Target, a bacterial four-helix bundle protein: MKYEQLEVWQRSFSLSVRIYRLFSESRDFGFKDQICRSGLSVPSNIAEGMERESDREKARFLSIAKGSIGELKTQIMIAEEIQYISSNESSVLASECEQISKMLGSFIKTLRKKY

Starting binder, a 66-residue minibinder: SEEEELLAKIEALLDKLEASSDPAERQKYFLQLGMAFRKLFMAIKRNGSDGGPELHKQMFRLAKIS

Co-folded model of the target and the binder:
Amino acid sequence: MKYEQLEVWQRSFSLSVRIYRLFSESRDFGFKDQICRSGLSVPSNIAEGMERESDREKARFLSIAKGSIGELKTQIMIAEEIQYISSNESSVLASECEQISKMLGSFIKTLRKKY
Amino acid sequence: SEEEELLAKIEALLDKLEASSDPAERQKYFLQLGMAFRKLFMAIKRNGSDGGPELHKQMFRLAKIS
């Protein structure tokens, strides 16, 4: 469980770094700010959950992170539609969002079974 | 503050990464950066802050180097 939580954190952090890279030269400052902040919200809430001792609180913050990854996936789809990123890049990013979302869902389910 | 100390540590690690051309040395700095950012996110949440402009600056810098 601790190792798997660290892996999902590391993948979400790497995804966030990748978002910052993709939009580093964007002059659409509003969109850039929004998508970069949404990307950061995922590892931030996972880290919060990892710090909590209570399984209930862990599940709460991981649920927030899961919502954030869904929001980020939506923003990635919008970015493709308005041609800020290529369809290949969008596919890779969306697939990573889906995998992180599944990992978080599995952790939440496990934590809820314990109480 | 813990956030200021962690941001300073991140800046120092980014300086080292930027100066290094040895793949093994660079991998070490990437791992240390990941650990420092994770601690920073925990500190931000504990303090109820948002990391400020410095967090975003360091994220863009990491993105450019990687």

The site is a largely helical face of the target, where Trp9, Phe13, Val17, Tyr20 and Leu40 lie alongside polar residues such as Arg37, Ser44 and Glu48. The binder meets it with its second and third helices. All structures and binding outcomes here are computed, not measured. Each candidate is compared with the parent sequence, the best design up to that point.

Problem: Rate E11K/Q27R for its predicted effect on binding.

Solution: Beneficial, most likely. Neither binder position, in helices 1 and 2 respectively, holds a steady target contact before or after. The pair makes the binder more positive, but contacts do not explain the gain. This candidate becomes the parent sequence.

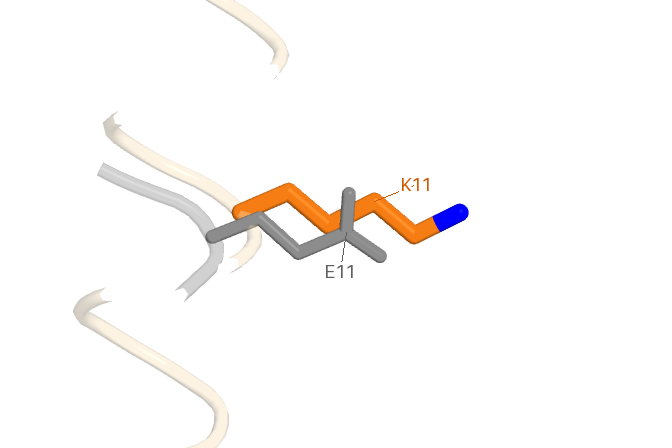
Close-up of E11K, with no target residue near enough to draw; in the close-ups, old side chains are gray, new ones orange and target residues blue. Each close-up shows one of several predicted models, with close polar atoms joined by dashes; a bond that most other predictions lack is treated as absent in the text.

Problem: Does R38E/M59L make the binder stick better in the model?

Solution: No, predicted binding is far worse, and no reliable pose emerges. In the parent sequence, Arg38 in helix 2 rests on target Trp9, while Met59 in helix 3 lies against target Phe13, Ser16, Val17, Tyr20 and Leu40. Branched leucine may fit that surface less well than flexible methionine, though the charge reversal could also be responsible.

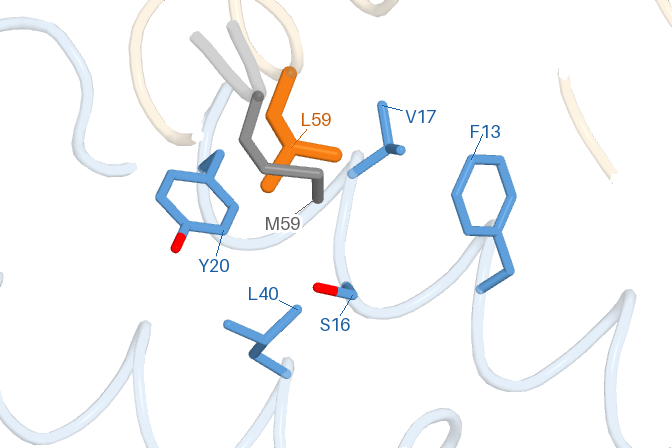
Close-up of M59L with target Phe13, Ser16, Val17, Tyr20 and Leu40.

Problem: If F37L/F60W were adopted, would it be worth keeping?

Solution: No, computed binding declines sharply, leaving the pose uncertain. Binder Phe37 in helix 2 had touched target Phe13, and Phe60 in helix 3 had met target Tyr20, Ser24, Lys32 and Cys36. Removing one ring and enlarging the other may spoil the fit at either place.

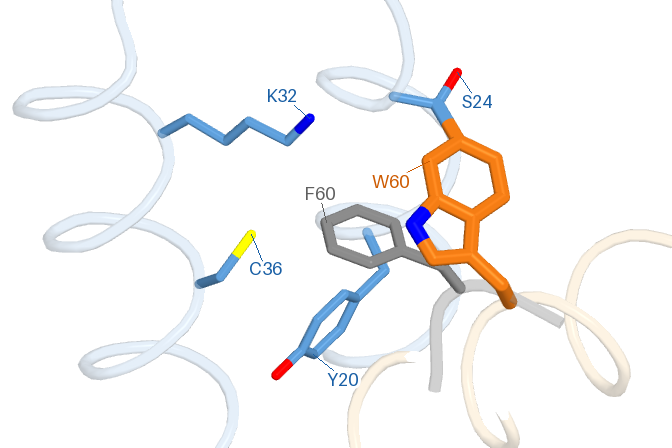
Close-up of F60W with target Tyr20, Ser24, Lys32 and Cys36.

Problem: How does H56G/L62V rate as a modification?

Solution: Very harmful, by prediction. Binder His56 in helix 3 hydrogen-bonds to target Tyr20 and leans on both Tyr20 and Arg37; glycine only grazes Tyr20, and the pose shifts. Val62 keeps leucine's contacts with target Phe13 and Val17, so suspicion falls mainly on the lost histidine.

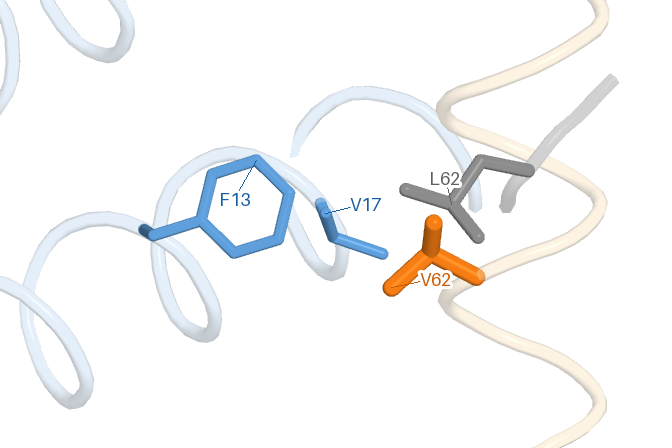
Close-up of L62V with target Phe13 and Val17.

Problem: Would you expect H56Y/M59I to tighten binding?

Solution: No, modelled binding becomes much worse, with no trustworthy pose. Tyrosine may be too long to reproduce the binder histidine's hydrogen bond to target Tyr20, and isoleucine lacks methionine's reach across the neighbouring hydrophobic patch. Either could be the cause.

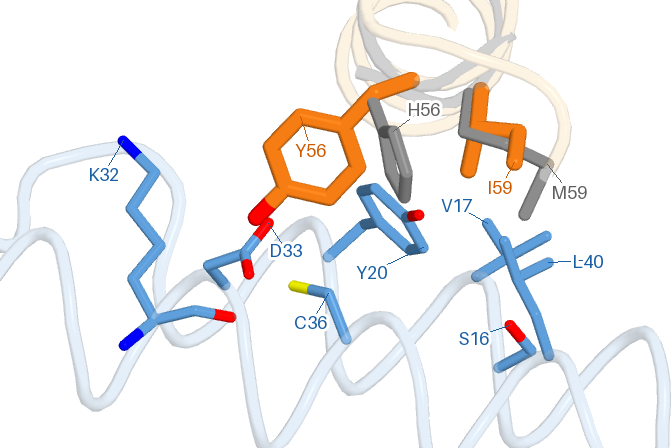
H56Y/M59I laid onto the parent sequence's pose, with target Ser16, Val17, Tyr20, Lys32, Asp33, Cys36 and Leu40.

Problem: Is L55W/F60Y worth keeping for binding purposes?

Solution: No, predicted binding declines. In binder helix 3, Trp55 still meets target Leu40, but Tyr60 loses target Cys36. Binder Phe41 also leaves target Trp9 and Phe13, and His56 leaves target Arg37. The bulkier pair seems to unsettle the packing, despite new contacts from binder Phe30 and Met42.

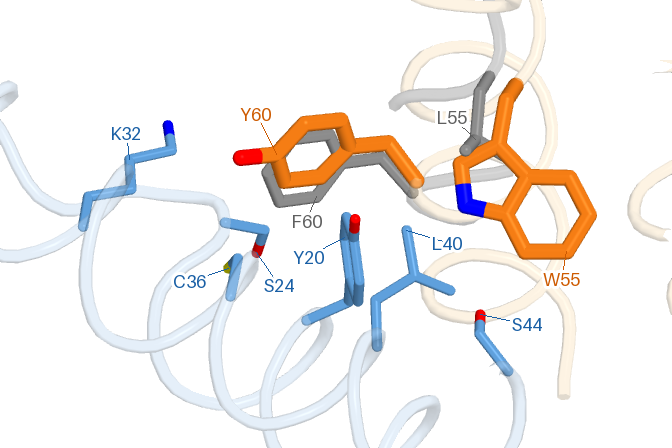
Close-up of L55W/F60Y with target Tyr20, Ser24, Lys32, Cys36, Leu40 and Ser44.

Problem: Rate the likely effect of L55G/M59F.

Solution: Strongly harmful in the model, which finds no dependable pose. Both binder residues had covered target Leu40. Glycine removes one side chain and tends to weaken helices, while a rigid ring may not follow the surface as methionine does.

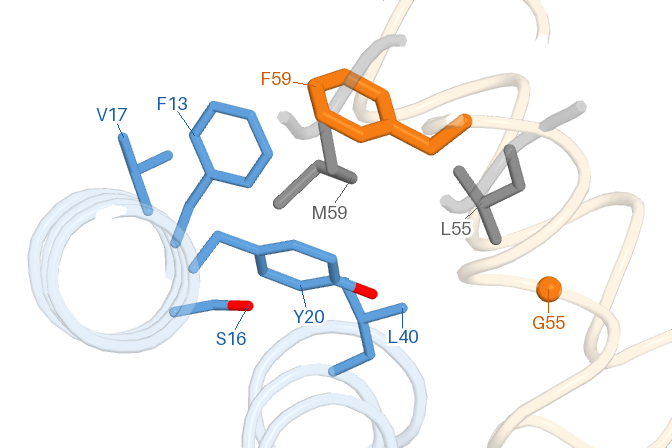
L55G/M59F laid onto the parent sequence's pose, with target Phe13, Ser16, Val17, Tyr20 and Leu40.

Problem: Does K45N/L62M help the binder hold the target?

Solution: No, it is predicted to weaken binding. Binder Lys45 in helix 2 hydrogen-bonds to target Asn45; the shorter asparagine loses that bond, though it still touches target Glu48. Met62 retains target Phe13 and Val17, so losing lysine's reach and charge is the likelier explanation.

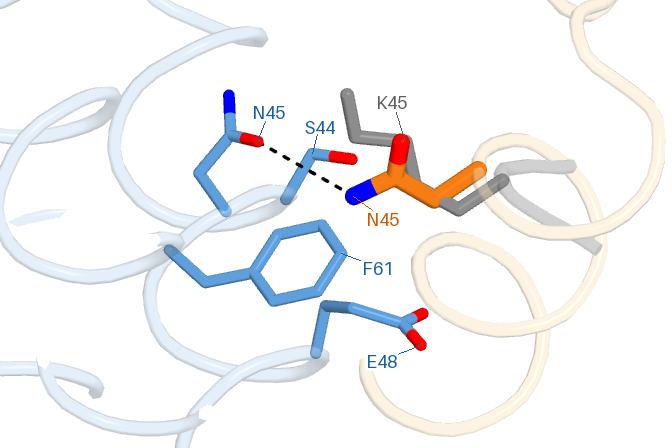
Close-up of K45N with target Ser44, Asn45, Glu48 and Phe61.

Problem: If G52W/K64E were adopted, would it earn its place?

Solution: Yes, predicted binding improves greatly. In binder helix 3, Gly52 had no steady contact, whereas Trp52 lies against target Arg37, a pairing that suits a broad aromatic ring. Position 64 makes no steady contact either way, although its contribution cannot be separated out.

The pose also shifts. Binder Arg27 now hydrogen-bonds to target Gln10, and Phe30 settles on target Phe13 and Val17. Meanwhile binder Phe37 all but leaves target Phe13, and Arg38 and Phe41 leave target Trp9. This candidate becomes the parent sequence.

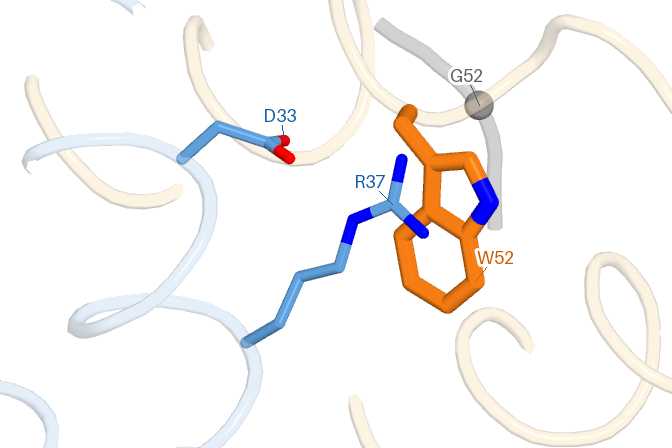
Close-up of G52W with target Asp33 and Arg37.

Problem: How would you rate W52L/H56I?

Solution: Very harmful, most likely, as no convincing pose is predicted. Binder Trp52 had covered target Arg37, and His56 had hydrogen-bonded to target Tyr20 and Asp33. Aliphatic replacements offer neither a flat ring nor hydrogen-bonding groups, which plausibly explains the loss.

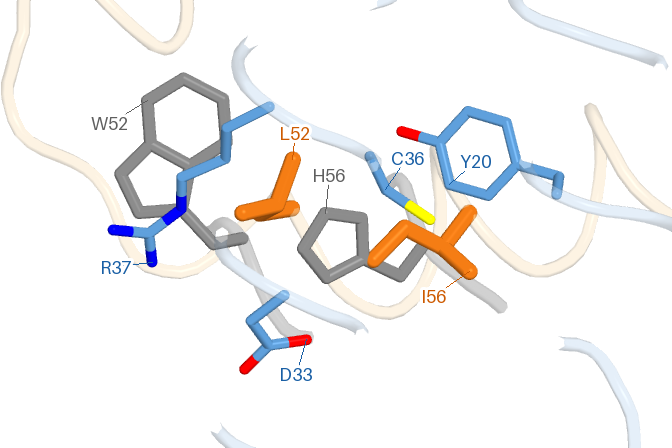
Close-up of W52L/H56I with target Tyr20, Asp33, Cys36 and Arg37.

Problem: Does F37L/L55F make the binder stick better?

Solution: No, computed binding is much worse. Binder Leu37 actually gains firmer contact with target Phe13, and Phe55 keeps target Leu40. However, binder Leu31, Met42 and Met59 lose target Trp9, Asn45 and Phe13, respectively. A local gain seems to come at the expense of the wider fit.

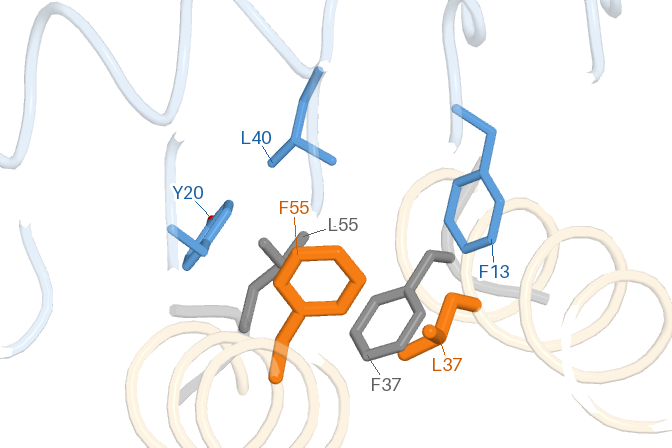
Close-up of F37L/L55F with target Phe13, Tyr20 and Leu40.

Problem: Would F30L/R38K be worth adopting?

Solution: No, modelled binding falls. In binder helix 2, Lys38 keeps arginine's contacts with target Ser44 and Ala47 and adds salt bridges to target Glu48 and Glu51. But Leu30 only brushes target Phe13 and loses Val17, while binder Arg27 and Leu31 release target Gln10. The salt bridges apparently cannot make up for the lost packing.

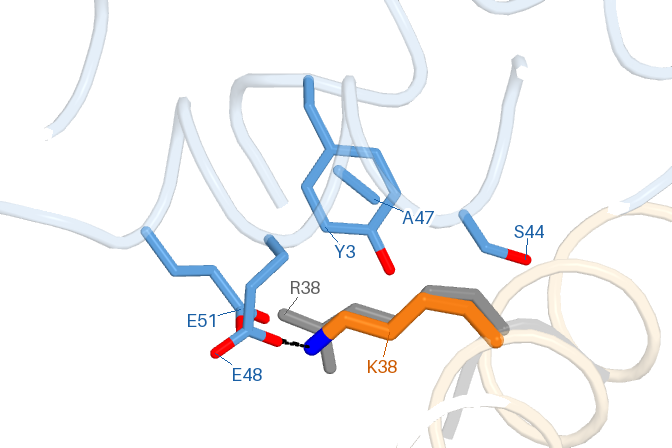
Close-up of R38K with target Tyr3, Ser44, Ala47, Glu48 and Glu51.

Problem: Rate L31F/S66E as a modification to binding.

Solution: Neutral, most likely, with little predicted change. Binder Phe31 in helix 2 adds target Phe13 to leucine's contacts with Trp9 and Gln10. At the binder's tail, serine had skimmed target Val17 and Arg21, and Glu66 forms a backbone hydrogen bond with Arg21. The added contacts bring no clear benefit, and the parent sequence stays.

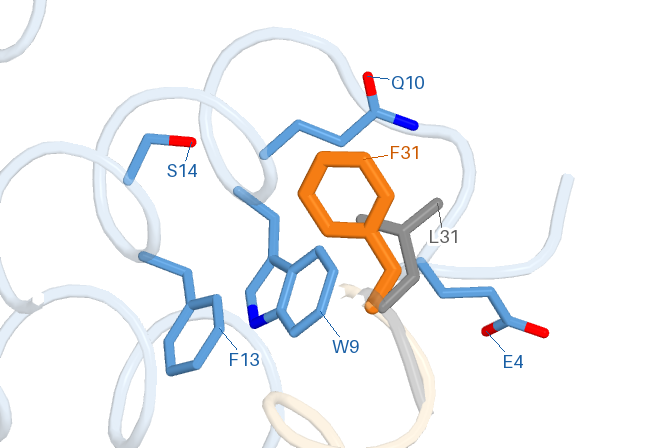
Close-up of L31F with target Glu4, Trp9, Gln10, Phe13 and Ser14.

Problem: Is R27T/M35L expected to strengthen binding?

Solution: No, predicted binding gets worse. In binder helix 2, Thr27 loses arginine's hydrogen bond to target Gln10, and Leu35 keeps target Tyr3 and Glu4 but loses Trp9. Binder Leu31 also slips off Gln10. Both replacements are shorter, suggesting that reach matters here.

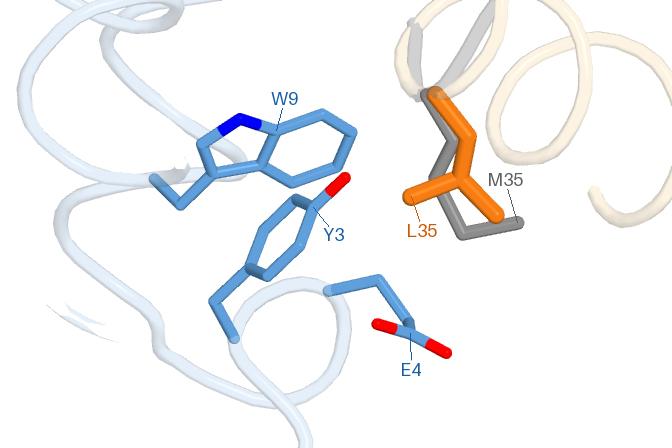
Close-up of M35L with target Tyr3, Glu4 and Trp9.

Problem: If F41Y/M59D were adopted, would it be worth keeping?

Solution: No, expected binding drops steeply and the pose becomes unreliable. Aspartate puts a charge where binder Met59 met target Phe13, Val17, Tyr20 and Leu40, and burying it is probably costly. Tyrosine also adds a hydroxyl where Phe41, in binder helix 2, met target Leu40, Ser41 and Ser44.

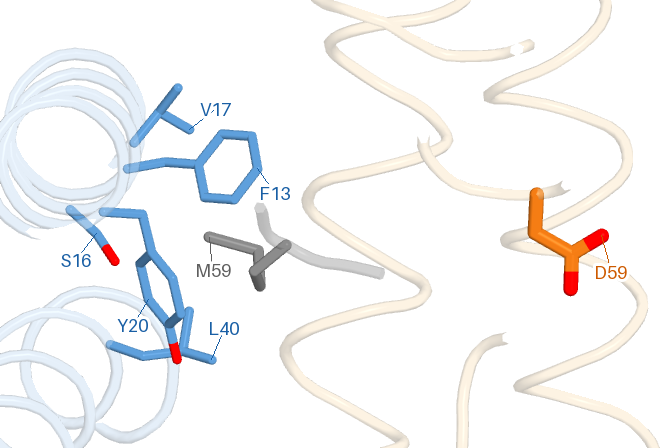
F41Y/M59D laid onto the parent sequence's pose, with target Phe13, Ser16, Val17, Tyr20 and Leu40.

Problem: How does F41D/L62I rate?

Solution: Harmful, according to the prediction. Binder Asp41 trades the ring's packing for a hydrogen bond to target Ser44, and Ile62 keeps target Val17 but loses Phe13. Binder Met59 also leaves target Leu40, although Trp52 now reaches it. The polar bond seems a poor exchange for hydrophobic cover.

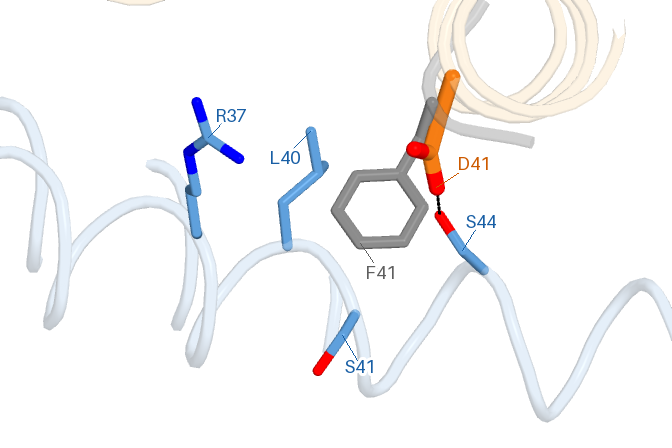
Close-up of F41D with target Arg37, Leu40, Ser41 and Ser44.

The best design overall carries E11K/Q27R/G52W/K64E. It is predicted to bind far better than the start, with a confidently modelled interface.

Final sequence: SEEEELLAKIKALLDKLEASSDPAERRKYFLQLGMAFRKLFMAIKRNGSDGWPELHKQMFRLAEIS

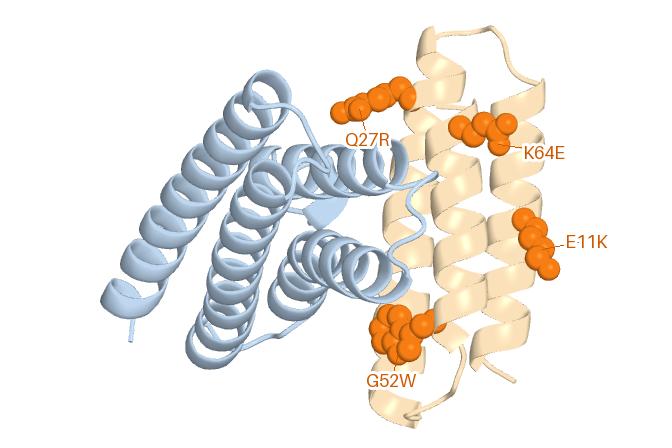
The final complex, with the target pale blue, the binder pale orange and side chains that differ from the start as orange spheres.

Because mutations came in pairs, the preferences at single positions are inferences. The predictions favor hydrophobic cover over target Phe13, Val17, Tyr20 and Leu40, supplied by binder Phe30, Phe41, Leu55, Leu62 and a flexible Met59, with Phe60 reaching target Cys36. Beside this core, they favor a broad aromatic at binder position 52 against target Arg37, and His56 hydrogen-bonding to target Tyr20 and Asp33. At the edge, long side chains suit binder positions 27 and 35, reaching target Gln10 and Trp9.

The predictions argue against replacing binder Met59 or His56, enlarging positions 55 and 60, and giving up packing for charged contacts. An added contact appears worthwhile only when the rest of the interface holds.